Q: What is the starting design, and how does it sit on its target? It is an 89-residue minibinder, and the target is the mitochondrial propionyl-CoA carboxylase beta chain.

Target sequence: MGPCAGGAVYSPAMTDFIFMVDDTSYMFVTGPEVVRTVTNEDVTKEDLGGSSVHAGGTSGVAHGSYPNDVAAMRAVRTLLGYLPDSNDRSTLPVRPVTDDPDRVAPALDMLVPDDPNQPYDMRDVIREVIDHGSMFEIQPDHARNIVTAFGRMEGRTVGVVGNNPQTLAGCLDISSSEKAARFVRFCDAFSIPLVTFVDVPGFLPGTGQEHGGIIKNGAKLLFAYAEATVPKVTVIVRKAYGGAYDVMSSKHLRGDANYAWPGAEIAVMGARGAVEIIFRGDGENVEERAAEYVERFANPMVAAQRGYIDDVIEPRDTRRVVCDDLRLLRDKRMDVLPRKHSNIPL

Starting binder: SREGKLKLLLASVKLNPYFELAEERGEDELMEVIIEASIKVYEYLDRSDEEIERLYQAVEEFNEEVYEAFENGEDTSEIVEDMRRRLRQ

The predicted pose of the binder on its target:
Amino acid sequence: MGPCAGGAVYSPAMTDFIFMVDDTSYMFVTGPEVVRTVTNEDVTKEDLGGSSVHAGGTSGVAHGSYPNDVAAMRAVRTLLGYLPDSNDRSTLPVRPVTDDPDRVAPALDMLVPDDPNQPYDMRDVIREVIDHGSMFEIQPDHARNIVTAFGRMEGRTVGVVGNNPQTLAGCLDISSSEKAARFVRFCDAFSIPLVTFVDVPGFLPGTGQEHGGIIKNGAKLLFAYAEATVPKVTVIVRKAYGGAYDVMSSKHLRGDANYAWPGAEIAVMGARGAVEIIFRGDGENVEERAAEYVERFANPMVAAQRGYIDDVIEPRDTRRVVCDDLRLLRDKRMDVLPRKHSNIPL
Amino acid sequence: SREGKLKLLLASVKLNPYFELAEERGEDELMEVIIEASIKVYEYLDRSDEEIERLYQAVEEFNEEVYEAFENGEDTSEIVEDMRRRLRQ
Repeated sequence: MGPCAGGAVYSPAMTDFIFMVDDTSYMFVTGPEVVRTVTNEDVTKEDLGGSSVHAGGTSGVAHGSYPNDVAAMRAVRTLLGYLPDSNDRSTLPVRPVTDDPDRVAPALDMLVPDDPNQPYDMRDVIREVIDHGSMFEIQPDHARNIVTAFGRMEGRTVGVVGNNPQTLAGCLDISSSEKAARFVRFCDAFSIPLVTFVDVPGFLPGTGQEHGGIIKNGAKLLFAYAEATVPKVTVIVRKAYGGAYDVMSSKHLRGDANYAWPGAEIAVMGARGAVEIIFRGDGENVEERAAEYVERFANPMVAAQRGYIDDVIEPRDTRRVVCDDLRLLRDKRMDVLPRKHSNIPL
Repeated sequence: SREGKLKLLLASVKLNPYFELAEERGEDELMEVIIEASIKVYEYLDRSDEEIERLYQAVEEFNEEVYEAFENGEDTSEIVEDMRRRLRQ
């Protein structure tokens, strides 16, 4: 978010969103309204959060980019439909339920290739799980290896995060970790539940400087998930390797419900063949050690045994399971409502 | 403790990129010890804060040594053997 203007006329409210319009201007959105529109010539470094670089849909400062004012205002109206009407962050909008929460989604059985190196678009998985037509992607042209989107489940706002194997094989990097961390923090601040879809082979390898940067930004995402107190439901779709798995809303970060599809691979390293190569040097025990690693990390049933996931679910059932969990987690809050009143600042 | 666990998990984040670089370079011994360290991290998540802190320090020192060796084009054999000894404890 850019800084609020501190002038005598302008309230110091935080700007929640920045939209680029026609590559010539920005719309600053704070809560339920557009605060101001500023041309590129008039925009300040403080307006863009201290960046000296022009903001654009691909630069990571703007949350969306639109060809004209009409398209931008339609996007603003859509966005505001997911957010609270006021600063009361405990009252999210509820829309009529038009998509059956118990809907079986057979397309999910076929969307994800068995070959872990074959890409697919995680957005197609997301669209099948959330209420149809409810996806509003944030920063769709930036760090495309991760998807951040608002959506609805049973007419209620959710925040969705998903690794996207179409870009960089779904690896985490500096930009995607920062993008996801900011989005997770936003959802937590507005009491928006998080639904996370995992297909991550690791952190993108690179220069030493990139390694140092990815460590710092990996920490941001790890702490964003660990500190988030909203409901967190995670579905491991395919790859979940090493530290990148840990960071992506794993049970180690206090996920409320963590599931895996039957074809998911929860492993220490990126390739099973590499495990076999590494342990062939231990000739007397190589078969036993390889079997031990396969047993511990090769399939989701082993991960469930160790408590890393709560259950293995069929892809087609994913919507029903996630809707059930979000409802249960919401109903538990409602069941404790008298105690919540006593826990609200007096 | 939760803080100790998160620190250890954070230190382990570096292990994955170094594993990928070791694989690209064909450094099988380094790959092996990185896997062993990663497994140790998961084993230690339920250990005492003292044990968690010791492994955290070992992993952080290892990460620094690997980073410097890669930057300087240096051999990693001693780094590998030192880490193996630390993991045996």

A: The binder is helical, and the predictions give it no dependable position on the target. All structures here are computed, and the outcomes come from assessing those modelled interfaces, not from measurement.

Q: The first trial makes the substitution V13I in the binder's first helix. What happens?

A: It is predicted to be tolerated, with no real change. Isoleucine adds a carbon while keeping valine's branched, nonpolar character. Neither version has a settled placement, so there are no contacts to compare, and the starting design stays.

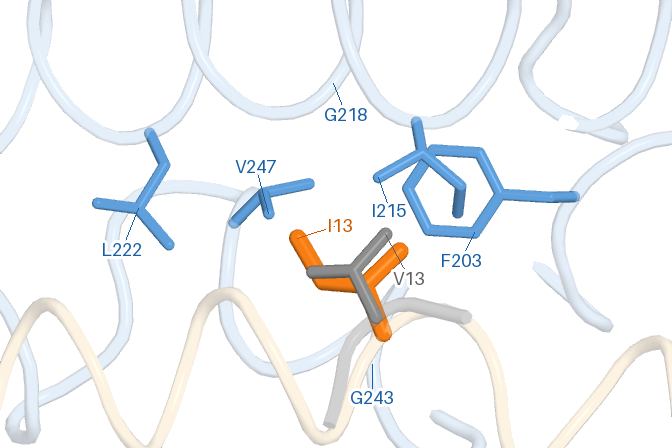
Binder substitution V13I with target F203, G218 and G243, showing the old side chain in gray, the new one in orange and target residues in blue. In every panel, a dashed line is a polar contact in that particular model; some don't hold up in repeat predictions, and the text doesn't count them.

Q: What about L10F, in the same helix?

A: This one is predicted to be damaging. A rigid aromatic ring may fit less easily than leucine, but the binder's position is uncertain before and after, so contacts cannot confirm that.

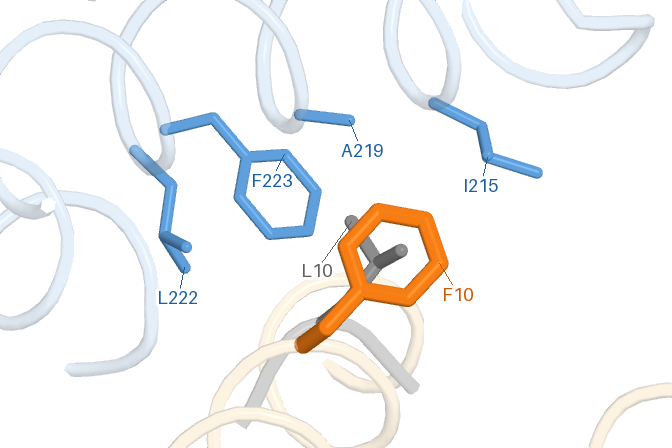
Binder substitution L10F with target I215, A219, L222 and F223.

Q: And N16M, further along?

A: It too is predicted to be damaging. Methionine replaces a polar amide with a longer, nonpolar chain. Either length or lost hydrogen bonding could matter, though neither design docks reliably enough to say.

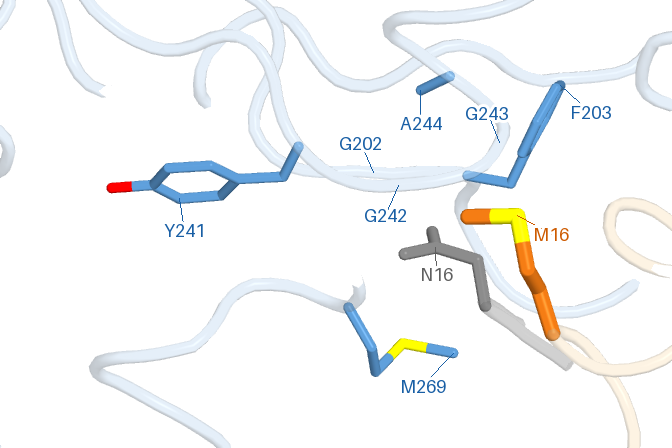
Binder substitution N16M with target F203, G243 and M269.

Q: How does N63V, in the third helix, fare?

A: N63V is predicted to be advantageous, and it becomes the best design so far. The binder now takes a defined position, yet its V63 makes no consistent contact with the target. The benefit may be indirect, perhaps through packing among the binder's own helices. Later trials carry V63.

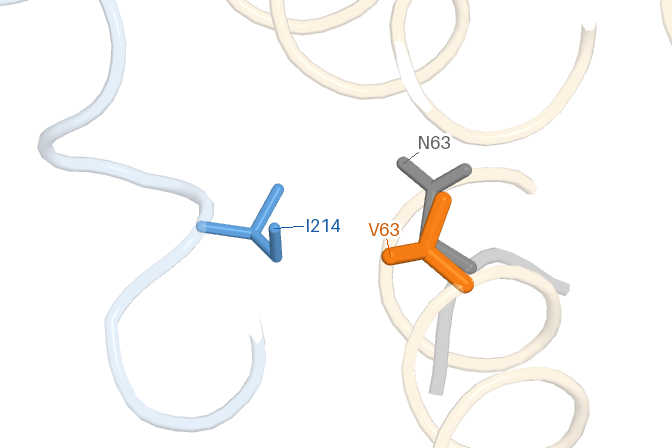
Binder substitution N63V with target I214.

Q: On that background, what does Y18L do in the first helix?

A: It is predicted to be severely damaging. Binder Y18 only grazes target H211, but with leucine the binder loses its defined position. So light a contact does not explain so large a loss; the ring may also support the binder's own shape.

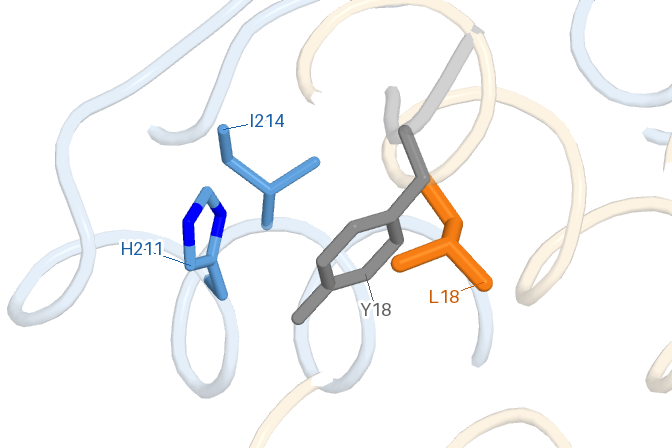
Binder substitution Y18L with target H211 and I214.

Q: What about Y42F, in the second helix?

A: This is also predicted to be severely damaging. Binder Y42 hydrogen-bonds to target D246 and the backbone of G242, while resting against D246 and V268. With phenylalanine, no reliable placement remains. Only the hydroxyl has been removed, which suggests that its hydrogen bonds help anchor the binder at this polar spot.

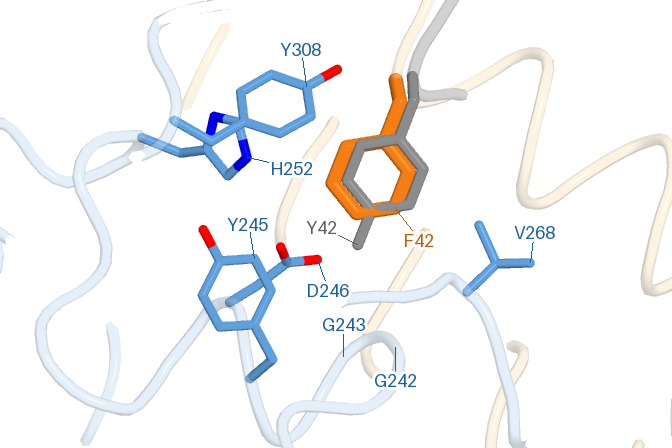
Binder substitution Y42F with target G242, D246 and V268.

Q: How does R2Q, near the start of the first helix, compare?

A: It is predicted to be tolerated, about level with the best design so far, and is not kept. Binder R2 hydrogen-bonds to the backbone of target A226, but also lies against target R254, another positive charge. Glutamine still touches R254, giving up both the hydrogen bond and the repulsion, and those effects may cancel.

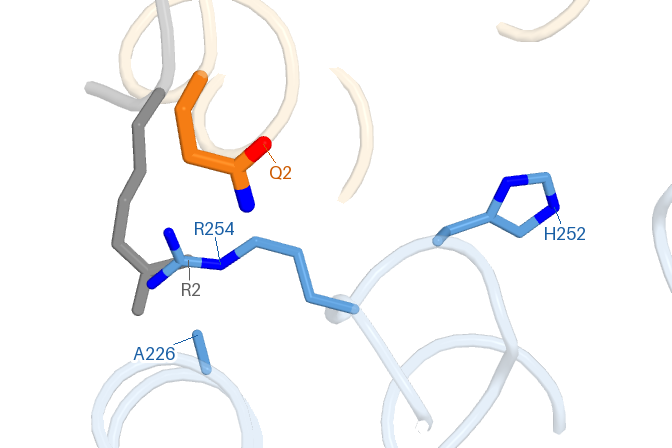
Binder substitution R2Q with target A226, H252 and R254.

Q: And V13T?

A: That substitution is predicted to be damaging. Binder V13 nestles against target F203, G218 and G243, whereas the threonine version has no clear placement. Threonine has nearly the same shape but trades a methyl for a hydroxyl, so this site probably prefers a nonpolar group. The earlier tolerance of isoleucine fits that reading.

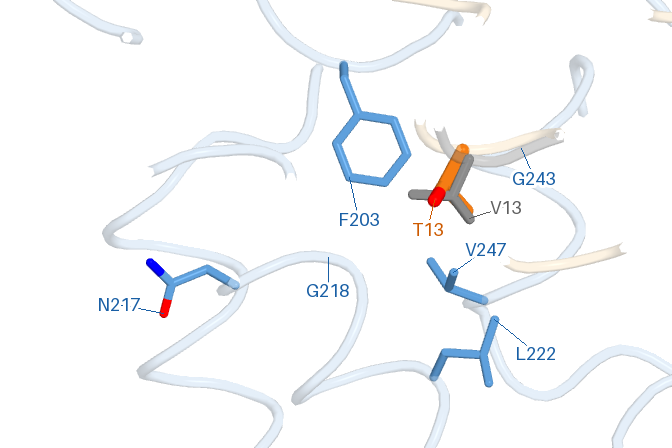
Binder substitution V13T with target F203, G218 and G243.

Q: What does R2M give?

A: Methionine is predicted to be tolerated, without a clear gain, so arginine stays. The hydrogen bond to target A226 and the charge conflict both disappear, and the new side chain lies against target L253, R254 and L337. Touching additional residues does not by itself improve a design.

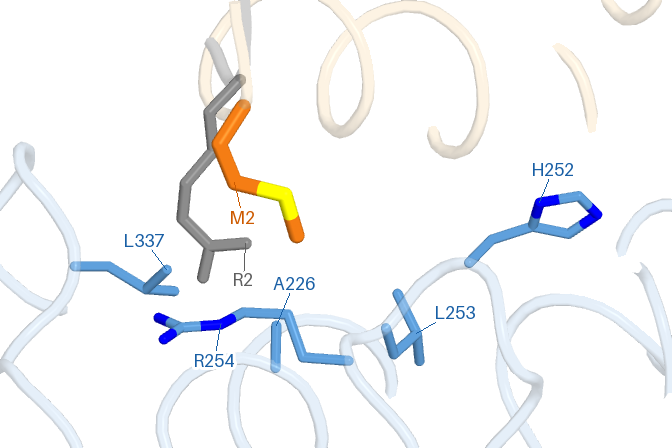
Binder substitution R2M with target A226, L253, R254 and L337.

Q: The next trial pairs V13A with S38N in the second helix. What is the result?

A: The pair is predicted to be severely damaging. Beforehand, binder V13 meets target F203, G218 and G243, and binder S38 brushes target V268 and M269. Afterwards the binder's position is unresolved. Alanine may leave a gap and asparagine may crowd its neighbours, but this trial cannot divide the blame.

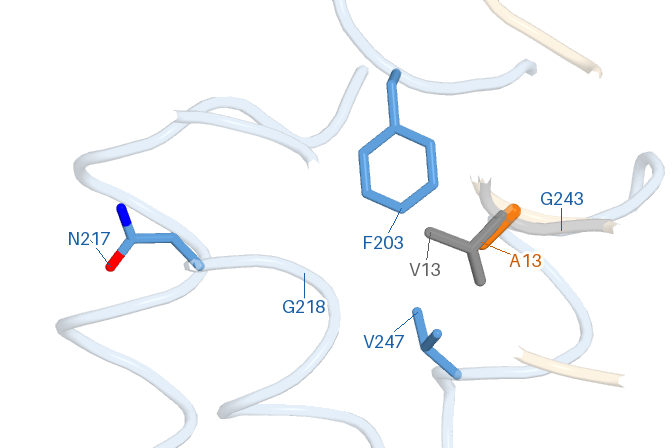
Binder substitution V13A with target F203, G218 and G243.

Q: What about E32V, also in the second helix?

A: It is predicted to be tolerated, making little difference. Binder E32 has no consistent target partner in this design, while valine reaches target I277. That nonpolar pairing is chemically reasonable but brings no evident benefit, and it is not carried forward.

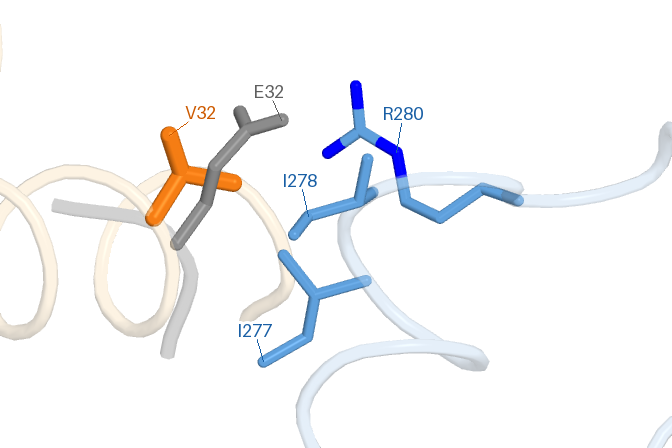
Binder substitution E32V with target I277, I278 and R280.

Q: And L9A in the first helix, together with V63L?

A: Together they are predicted to be severely damaging. Binder L9 fits among target L222, D246, H252 and L253, while binder V63 has no lasting target contact. The doubly substituted binder no longer docks convincingly. Losing leucine's bulk is a plausible cause, although the larger residue at position 63 could contribute.

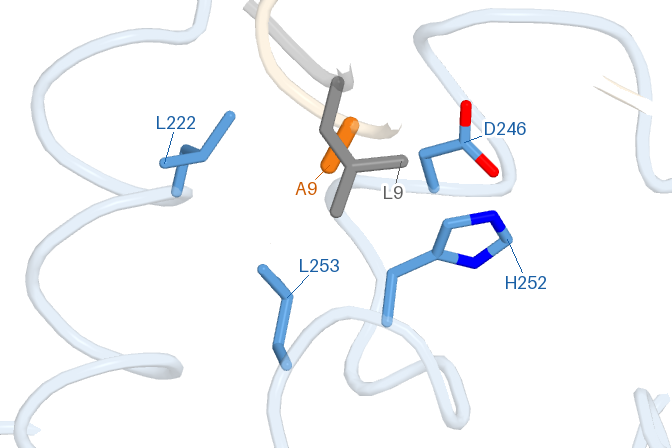
Binder substitution L9A with target L222, D246, H252 and L253.

Q: What does S38Q do on its own?

A: S38Q is predicted to be severely damaging. The light contact of binder S38 with target V268 and M269 gives way to an uncertain placement. There may be room only for a small side chain here, which would also fit the trial containing S38N.

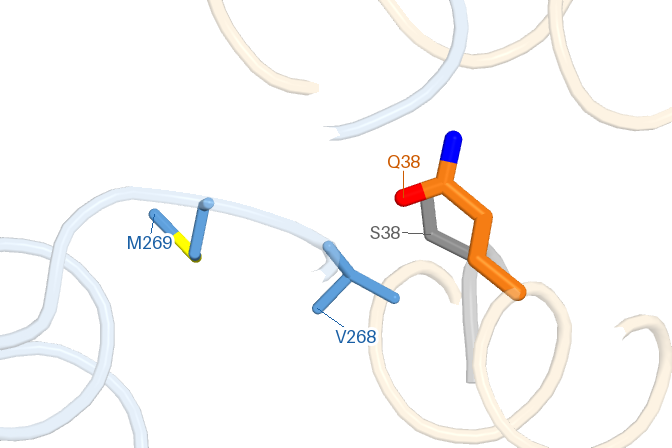
Binder substitution S38Q with target V268 and M269.

Q: How about L9H with Y18V?

A: This combination is predicted to be severely damaging as well. It puts a polar ring where binder L9 meets target L222, D246, H252 and L253, and removes the tyrosine that skims target H211. No dependable arrangement survives. Either substitution could be responsible, especially as replacing Y18 alone is already very costly.

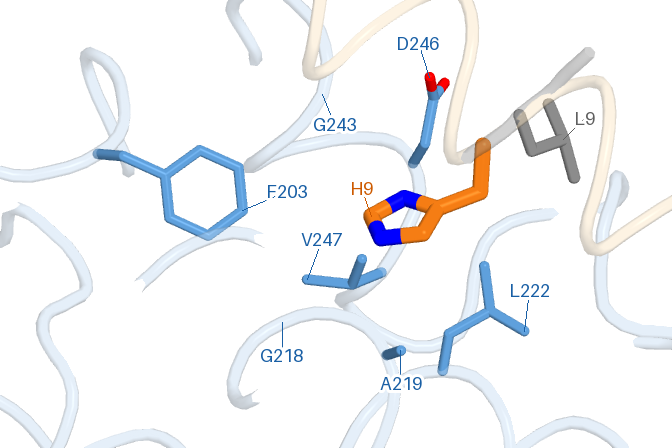
Binder substitution L9H with target L222, D246 and V247.

Q: What happens with R2Y and N16S together?

A: They are predicted to be strongly advantageous, and both enter the best design so far. Binder Y2 rests against target R254 without arginine's like charge, though the hydrogen bond to target A226 is lost. Binder S16 keeps the hydrogen bond that asparagine makes to the backbone of target F203, while shedding its packing against that residue.

An aromatic ring can suit a neighbouring arginine, and a compact polar residue may fit better beside the target backbone, consistent with methionine's poor showing at position 16. Neither substitution appears alone, so the credit belongs to the pair.

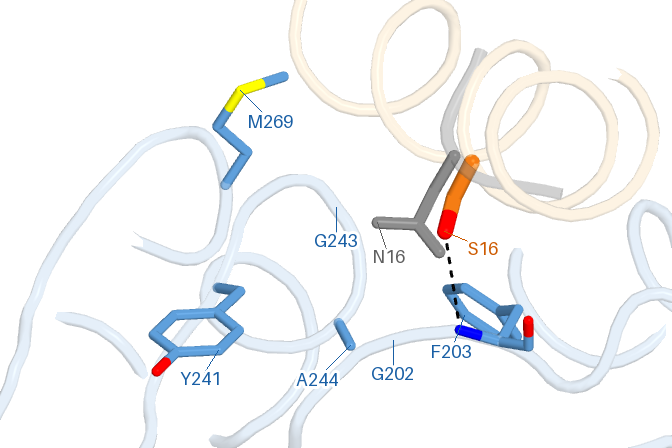
Binder substitution N16S with target F203, G243 and A244.

Q: And P17I, in the first helix?

A: It is predicted to be advantageous and is kept. Binder P17 only skirts target F203, L204, P205, I214 and I215, whereas isoleucine settles against F203, I214 and I215. Nearby, binder S16 gains a hydrogen bond to the backbone of target G243, and binder V13 loses contact with target G218. Isoleucine probably fills this hydrophobic patch better, and it restores the backbone NH that proline lacks, which may help the helix.

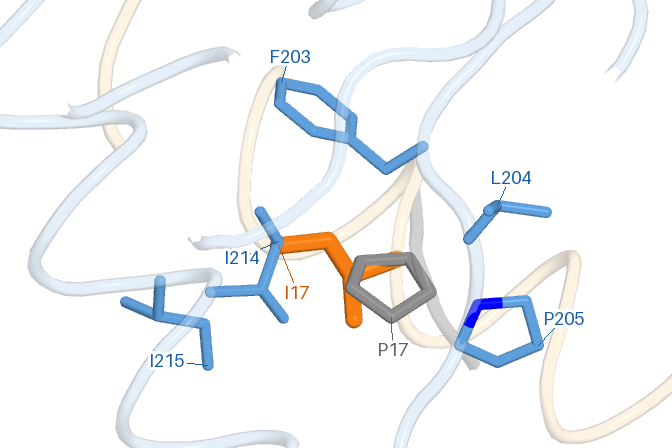
Binder substitution P17I with target F203, P205, I214 and I215.

Q: Which design is best overall?

A: The one carrying R2Y, N16S, P17I and N63V. It is predicted to be far better than the start, with a confidently modelled interface.

Final binder: SYEGKLKLLLASVKLSIYFELAEERGEDELMEVIIEASIKVYEYLDRSDEEIERLYQAVEEFVEEVYEAFENGEDTSEIVEDMRRRLRQ

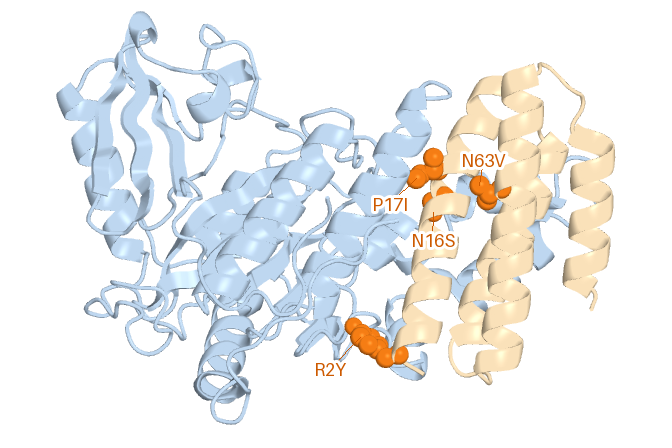
The whole final complex, with the target in pale blue, the binder in pale orange and the side chains changed by R2Y, N16S, P17I and N63V as orange spheres.

Q: So what does this target want from a binder?

A: The predictions favor a first helix with an aliphatic face: binder L9 against target L222 and H252, L10 against target A219, V13 against target F203, and I17 against target F203, I214 and I215. Small polar residues sit alongside, with binder S12 and S16 hydrogen-bonding to the backbone of target G243. In the second helix, binder M31 and I35 cover target I277, although no trial varies them.

They also favor tyrosine at binder position 42, whose hydroxyl reaches target G242 and D246, and at position 18, which hydrogen-bonds to target H211 in the final model. Binder Y2, beside target R254, is favored in combination with S16, and V63 appears to help indirectly.

On the binder, the predictions argue against phenylalanine at 10, threonine at 13, methionine at 16, leucine at 18, added bulk at 38 and removal of the hydroxyl at 42. Making position 9 smaller or more polar also looks risky, though that evidence comes only from paired substitutions.